# Designing a minibinder for an IS21-like transposase protein

The target was the transposase for insertion sequence element IS21-like C-terminal domain-containing protein of Desulforamulus profundi, possibly a single domain of it.

Target sequence: MDEANNYLLKICNKLNAKPQDTRDGQSALACLEQERANLLTLPPMFDSARVVNARVDKYATIVVDQNHYSVPDHLVGELVMVKIYSSRICCFYKDAKIAEHARLTGCHEWRLELSHYLETLKKKPGALAGSMALQQADQKIKQIFETYYTKKEKEFIELMQ

Starting binder: HHHHGGGELTEEDIEALLEFIAIAMDIIEEEDDQDEAIERLFDLKDEMLERVKESDEAGVLTLMIMNEMVKLVQKKFQ

Co-folded model of the target and the binder:
Amino acid sequence: MDEANNYLLKICNKLNAKPQDTRDGQSALACLEQERANLLTLPPMFDSARVVNARVDKYATIVVDQNHYSVPDHLVGELVMVKIYSSRICCFYKDAKIAEHARLTGCHEWRLELSHYLETLKKKPGALAGSMALQQADQKIKQIFETYYTKKEKEFIELMQ
Amino acid sequence: HHHHGGGELTEEDIEALLEFIAIAMDIIEEEDDQDEAIERLFDLKDEMLERVKESDEAGVLTLMIMNEMVKLVQKKFQ
Repeated sequence: MDEANNYLLKICNKLNAKPQDTRDGQSALACLEQERANLLTLPPMFDSARVVNARVDKYATIVVDQNHYSVPDHLVGELVMVKIYSSRICCFYKDAKIAEHARLTGCHEWRLELSHYLETLKKKPGALAGSMALQQADQKIKQIFETYYTKKEKEFIELMQ
Repeated sequence: HHHHGGGELTEEDIEALLEFIAIAMDIIEEEDDQDEAIERLFDLKDEMLERVKESDEAGVLTLMIMNEMVKLVQKKFQ
């Protein structure tokens, strides 16, 4: 029982967490002001980023320093330019920014942004009808996992007899 | 009962989502290769999106569940 509750709590915490575009220990406002200052200076020839090109794989990800980062799924097979900063990465296609992620510090880790996998589904007009579904999705996902674990617990108890 | 466009969850959609979780958890438990587990999860996600294509809400939930399953794979193979 404690194992199932701990597992559910981990999932709920992950569902409530957003990808952060701020560094640990900084407020979002402080990071925004730093980025604004960089935008207001005369354009530098290069910002401080390392720049690489990366091919979008079949999972709609690119690989930077052995870590996987999602990009919009209509870009599978395309080549994107990646600007790698100390705490984040930014991806560009045809000079448009198409993704931004907080930088992963380990290896063989995955950072997926949900909206990147909705791009193919949004090709139909009227996708805004799903905005109410998105507003309730966090609560509904918790309910679905709770239902799953309840059924799993019943099955486990029956098997232990 | 039927699946219509318009984004609402049906009982059939909820049952499909529960089945998706069960199969995904089995994949994660059984596989001893991270790349194979990821491949199977993405294949399963695509099948699920087709199965629930009449519901935008079920599609979003499928993708959210997929994201959590990928995180579980990463944790298992750390």

All structures and binding effects described here were computed, not measured.

## Round 1: L63->W

L63->W was predicted to impair binding severely. In the binder's third helix, L63 had nestled against target L114, Y117 and L118. The variant could not be placed reliably, perhaps because this hydrophobic patch suited leucine more closely than a broad, rigid indole. The starting design remained the current lead.

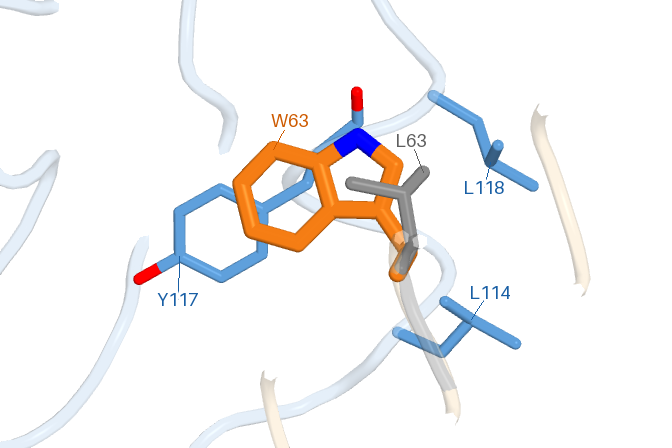
L63->W laid onto the earlier pose beside target L114, Y117 and L118, with the old side chain gray, the new one orange and target residues blue. The close-ups each come from a single predicted structure, whose polar contacts are dashed; some don't hold up in repeat predictions, and the text doesn't count them.

## Round 2: L72->F and Q74->I

With L72->F and Q74->I, predicted binding was far weaker, and both were dropped. In helix 3, binder L72 had only grazed target Y7 and K14, whereas Q74 had touched target E109 and hydrogen-bonded to the W110 backbone. Isoleucine's side chain cannot make that bond, though either edit could have caused the uncertain pose.

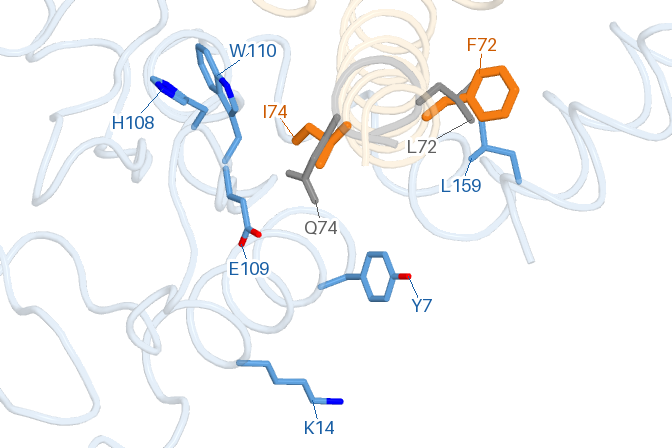
L72->F and Q74->I with target Y7, K14, E109 and W110.

## Round 3: M25->F and I38->S

M25->F with I38->S greatly underperformed in silico and was discarded. Binder M25, in helix 1, had rested on target Y148, and I38, in helix 2, on target Y59 and W110. No dependable pose emerged. A stiffer residue at 25 or lost hydrophobic surface at 38 might have been responsible.

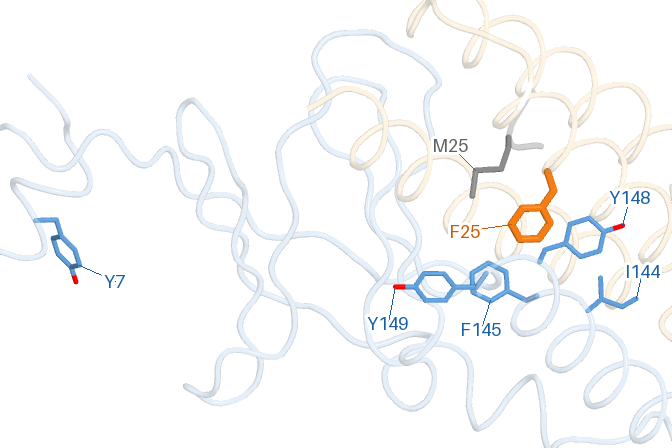
M25->F near target F145 and Y148.

## Round 4: V70->F

Predicted affinity decreased sharply with V70->F, so valine stayed. Binder V70, in helix 3, had fitted against target W110 and L112. Phenylalanine kept the hydrophobic character but left the complex ill-defined, suggesting too little room for a ring.

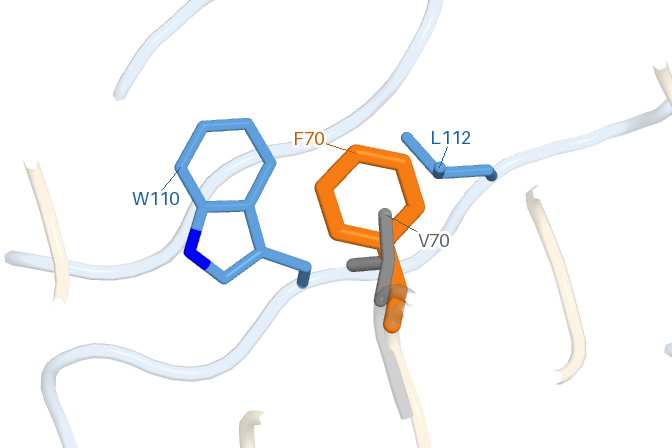
V70->F laid onto the earlier pose beside target W110 and L112.

## Round 5: Q74->V

The Q74->V variant was predicted to bind much worse and was set aside. Like isoleucine, valine removed the binder amide that had hydrogen-bonded to the target's W110 backbone, and again the pose was unreliable. Losing that bond, or putting a beta-branched residue in the helix, could explain both results.

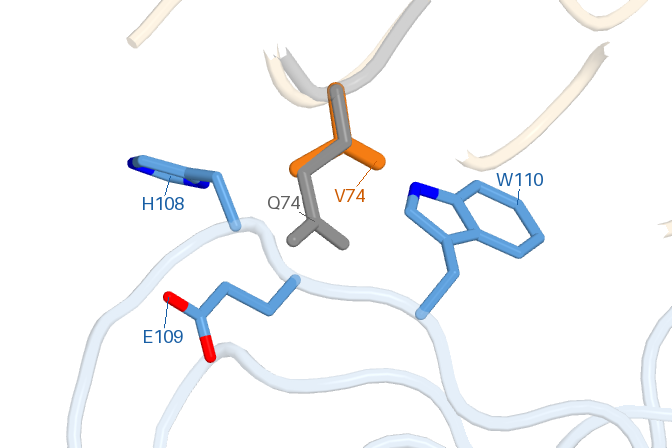
Q74->V laid onto the earlier pose near target H108, E109 and W110.

## Round 6: L61->N and E68->Q

L61->N and E68->Q together made predicted binding far weaker, and neither was kept. In helix 3, binder L61 had lain against target A137, K140 and I141, while E68 merely brushed target K14, L15 and F145. The variant had no convincing placement. A polar asparagine on a largely nonpolar surface was the likelier cause, though it was not tested alone.

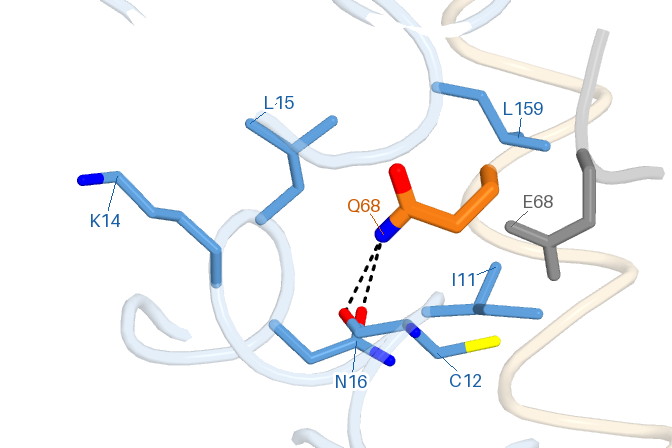
E68->Q near target K14, L15 and N16.

## Round 7: L63->K

L63->K was predicted to impair binding heavily and was rejected. It put a charge where the binder's leucine had met target L114, Y117 and L118, and no trustworthy pose resulted. Taken with the tryptophan result, this suggested that both size and hydrophobicity mattered here.

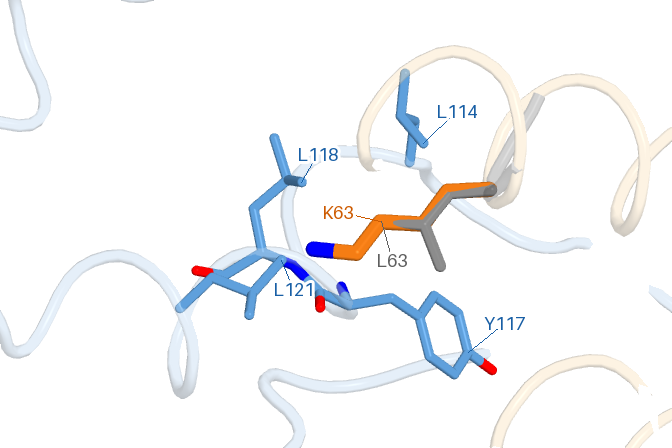
L63->K laid onto the earlier pose among target L114, Y117, L118 and L121.

## Round 8: D35->N

With D35->N, predicted affinity decreased steeply, so aspartate stayed. Binder D35, in helix 2, had made only glancing contact with target Y59, yet removing its charge left the pose uncertain. That contact did not explain so large an effect.

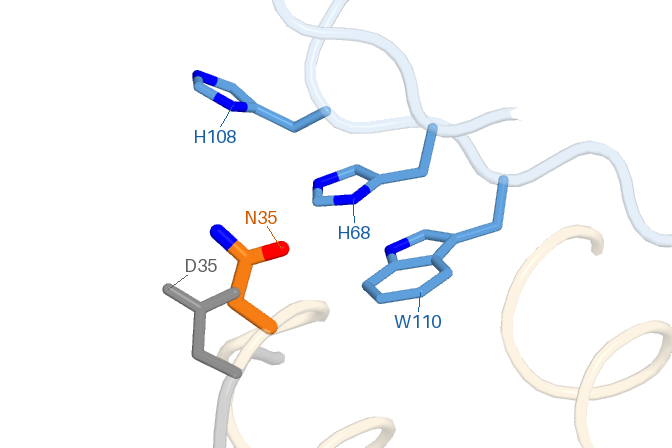
D35->N with target H68, H108 and W110.

## Round 9: A22->F

A22->F underperformed in silico by a wide margin and was dropped. Binder A22, in helix 1, had hardly reached target Y148. The variant lacked a credible pose, possibly because the ring crowded the neighboring interface.

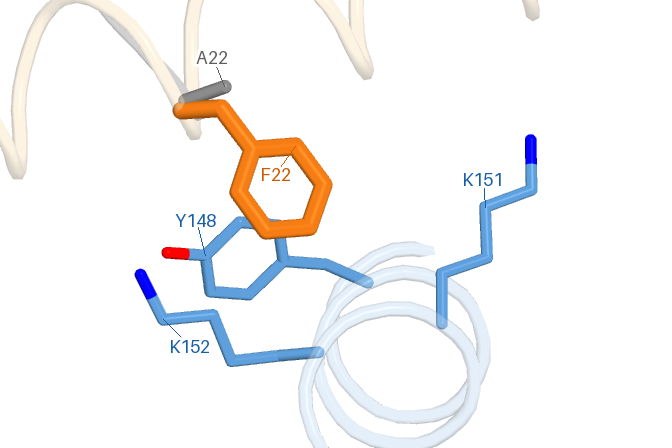
A22->F laid onto the earlier pose near target Y148, K151 and K152.

## Round 10: I38->V and K53->E

I38->V with K53->E was predicted to improve binding greatly, and this design became the current lead. Binder V38 kept isoleucine's contact with target W110 but not with Y59. In a binder loop, K53 had lacked a steady partner, while E53 just reached target K124, possibly offering a more favorable charge.

The pose shifted. Binder D35 gained hydrogen bonds to target H68 and H108, and binder Q34 leaned against H108, while binder E39 lost its salt bridge to target K58. The reseating of helix 2 may have driven the gain, but neither edit could be credited separately.

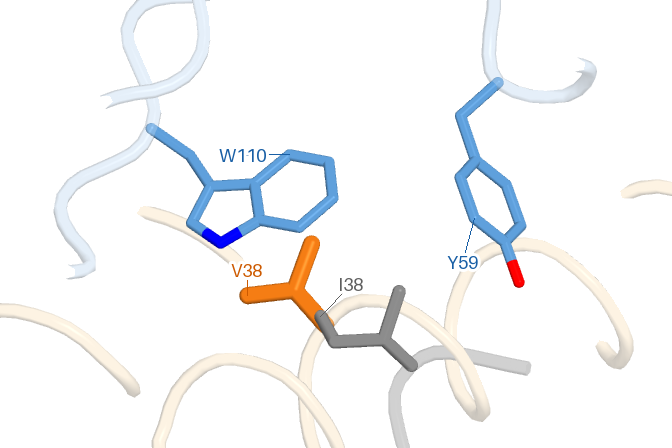
I38->V beside target Y59 and W110.

## Round 11: E39->M and N67->M

Predicted binding was stronger with E39->M and N67->M, and both entered the current lead. Binder M39 covered target Y59 and W110 as glutamate had, without placing a charge against their rings. In helix 3, N67 had only skimmed target L112, whereas M67 reached L112, L114 and Y117. The pose also moved, bringing binder E57 against target A133 and binder I65 against target I144. Flexible, nonpolar side chains plausibly suited both patches, though their shares were unknown.

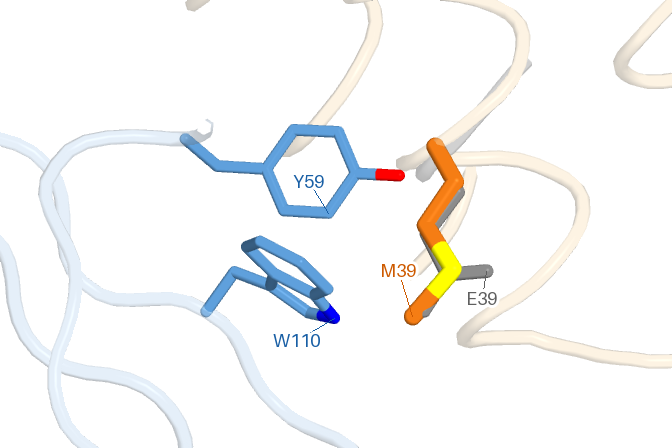
E39->M beside target Y59 and W110.

## Round 12: V60->R and L63->Q

The variant carrying V60->R and L63->Q was predicted to bind far worse and was discarded. In helix 3, binder V60 had contacted target L128 and A133, and L63 target L114, Y117 and L121. Both edits brought polar groups to hydrophobic surfaces, and either might have accounted for the unsettled pose.

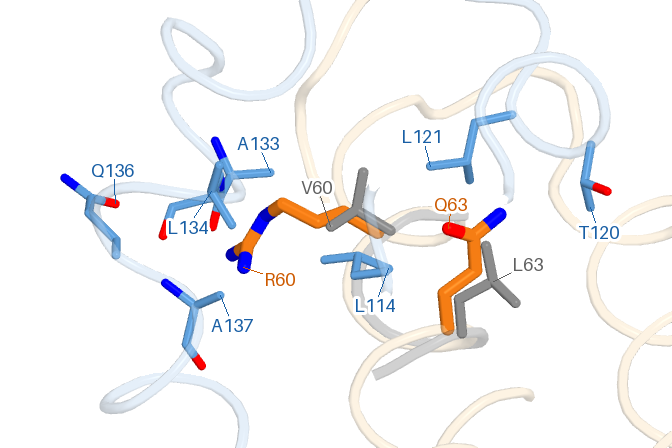
V60->R and L63->Q laid onto the earlier pose near target L114, L121, A133 and L134.

## Round 13: M64->F

M64->F left predicted affinity about the same and was not adopted. In helix 3, the ring kept methionine's contacts with target A137 and I141 but exchanged L114 for D138. As the pose shifted, binder V60 met target L134, while binder L18, I21 and I65 parted from target T147, Y148 and I144, respectively. The gains and losses apparently balanced.

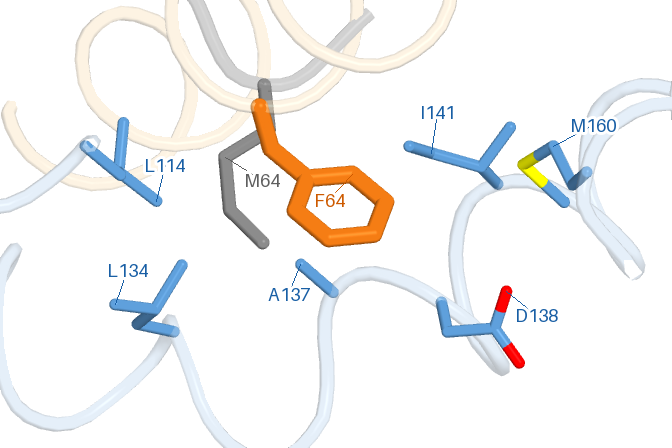
M64->F among target L114, A137, D138 and I141.

## Round 14: G59->Q

G59->Q outperformed the current lead in silico and replaced it. Binder G59, in helix 3, had scarcely touched target L121. Glutamine lay against that leucine and hydrogen-bonded to target K124. In the shifted pose, binder E57 traded target A133 for Q136 and A137, and binder V60 gained target L134. Binder D56 and L63 lost target K123 and L114, respectively. The added contact, along with glutamine's greater helix propensity, probably helped.

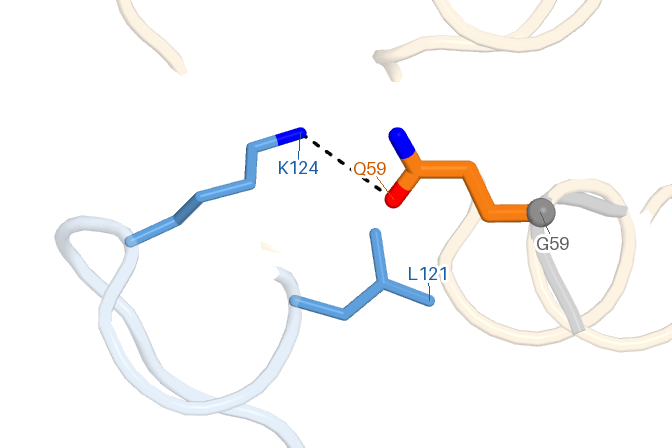
G59->Q beside target L121 and K124, with the old binder laid onto the new pose.

## Round 15: A22->K

A22->K was predicted to impair binding, so alanine stayed. Lysine made fuller contact with target Y148, and binder M25 and L63 gained target K152 and L114, respectively. However, binder I21 lost target F145, binder V60 lost target A137, and the hydrogen bond from binder Q59 disappeared. As with phenylalanine, extra bulk at 22 seemed to disturb the wider fit.

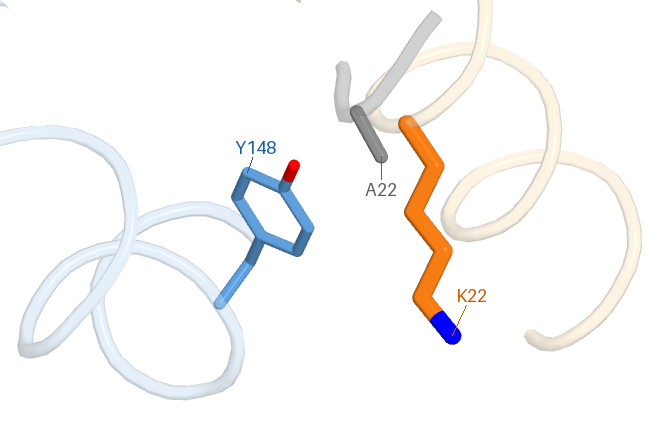
A22->K beside target Y148.

## Round 16: E57->F and L63->R

Predicted affinity decreased drastically with E57->F and L63->R, and both were dropped. In helix 3, binder E57 had contacted target Q136 and A137 and formed a salt bridge with K140, which phenylalanine cannot do. Arginine brought a charge to where leucine had met target Y117 and L121. Either could explain the lack of a reliable pose.

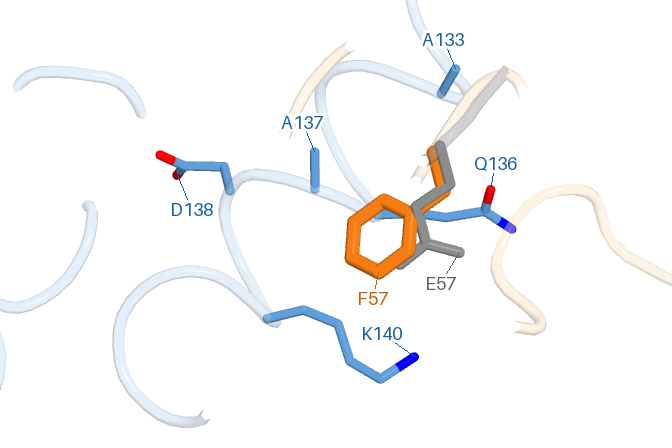
E57->F laid onto the earlier pose near target Q136, A137 and K140.

## Round 17: Q59->M and K75->Q

With Q59->M and K75->Q, predicted binding was essentially unchanged, and the current lead stood. Binder M59 still touched target L121 but made no hydrogen bond to K124, while binder L63 regained target L114. Neither residue at binder position 75, in helix 3, had a steady partner. Covering L121 therefore seemed more important than the hydrogen bond.

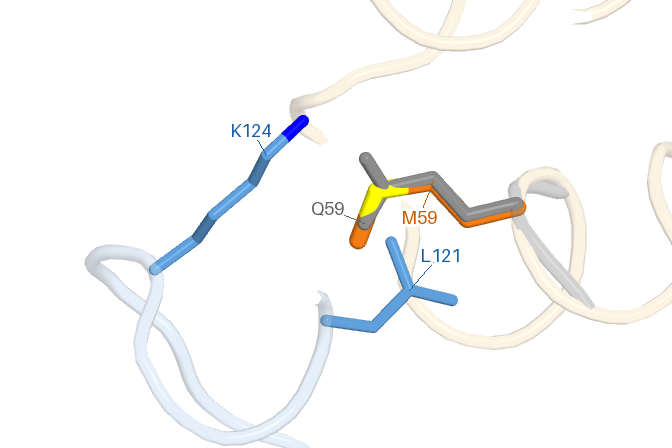
Q59->M beside target L121 and K124.

## Round 18: H3->K and L72->E

H3->K with L72->E performed about like the current lead in silico and was not kept. Neither binder position, in the N-terminal loop or helix 3, held a lasting target contact before or after. Binder L63 regained target L114 and binder Q59 lost its hydrogen bond, again suggesting that this bond was dispensable.

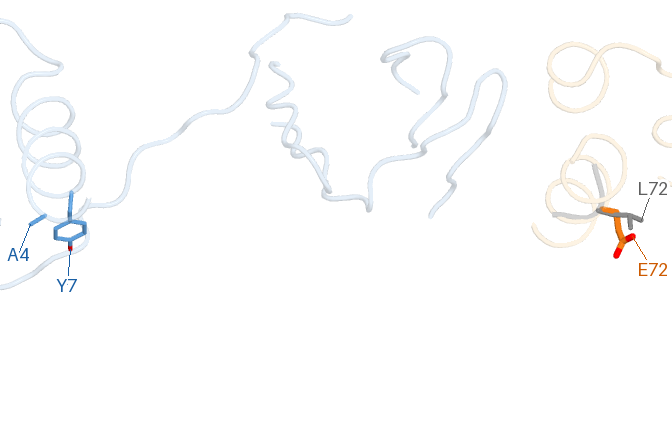
L72->E with target A4 and Y7.

## The best design

The best design came from round 14 and carried I38->V, E39->M, K53->E, G59->Q and N67->M. It was predicted to bind far better than the starting binder, with a confidently modelled interface.

Final binder: HHHHGGGELTEEDIEALLEFIAIAMDIIEEEDDQDEAVMRLFDLKDEMLERVEESDEAQVLTLMIMMEMVKLVQKKFQ

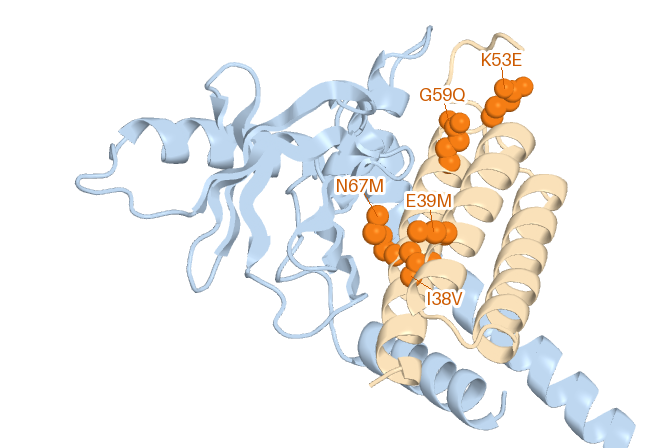
The final complex, with the target pale blue, the binder pale orange and side chains that differ from the start as orange spheres.

## What the target wants from a binder

The predictions favored a mostly hydrophobic face on binder helix 3. V60, L61, M64 and I65 covered the target from A133 to F145, while L63, M67 and V70 covered it from L112 to L121. Moderate aliphatic side chains or methionine suited this face, though 64 tolerated phenylalanine. At 59, a side chain reaching target L121 was preferred to glycine.

On helix 2, the favored design placed nonpolar V38, M39 and F42 around target Y59 and W110. On helix 1, L18, I21 and M25 gathered around target Y148, with a small alanine at 22.

The models also favored keeping particular polar partners: binder D35 with target H68, H108 and W110, binder Q74 with the W110 backbone, and binder E57 with target K140. The first two positions were tested individually, while E57 was changed only in a pair.

The predictions argued against large or charged residues at binder position 63, a ring at 70, bulk at 22, asparagine at 35 and beta-branched hydrophobic residues at 74. Polar replacements at 38, 60 and 61 were also disfavored, but only on the evidence of paired edits.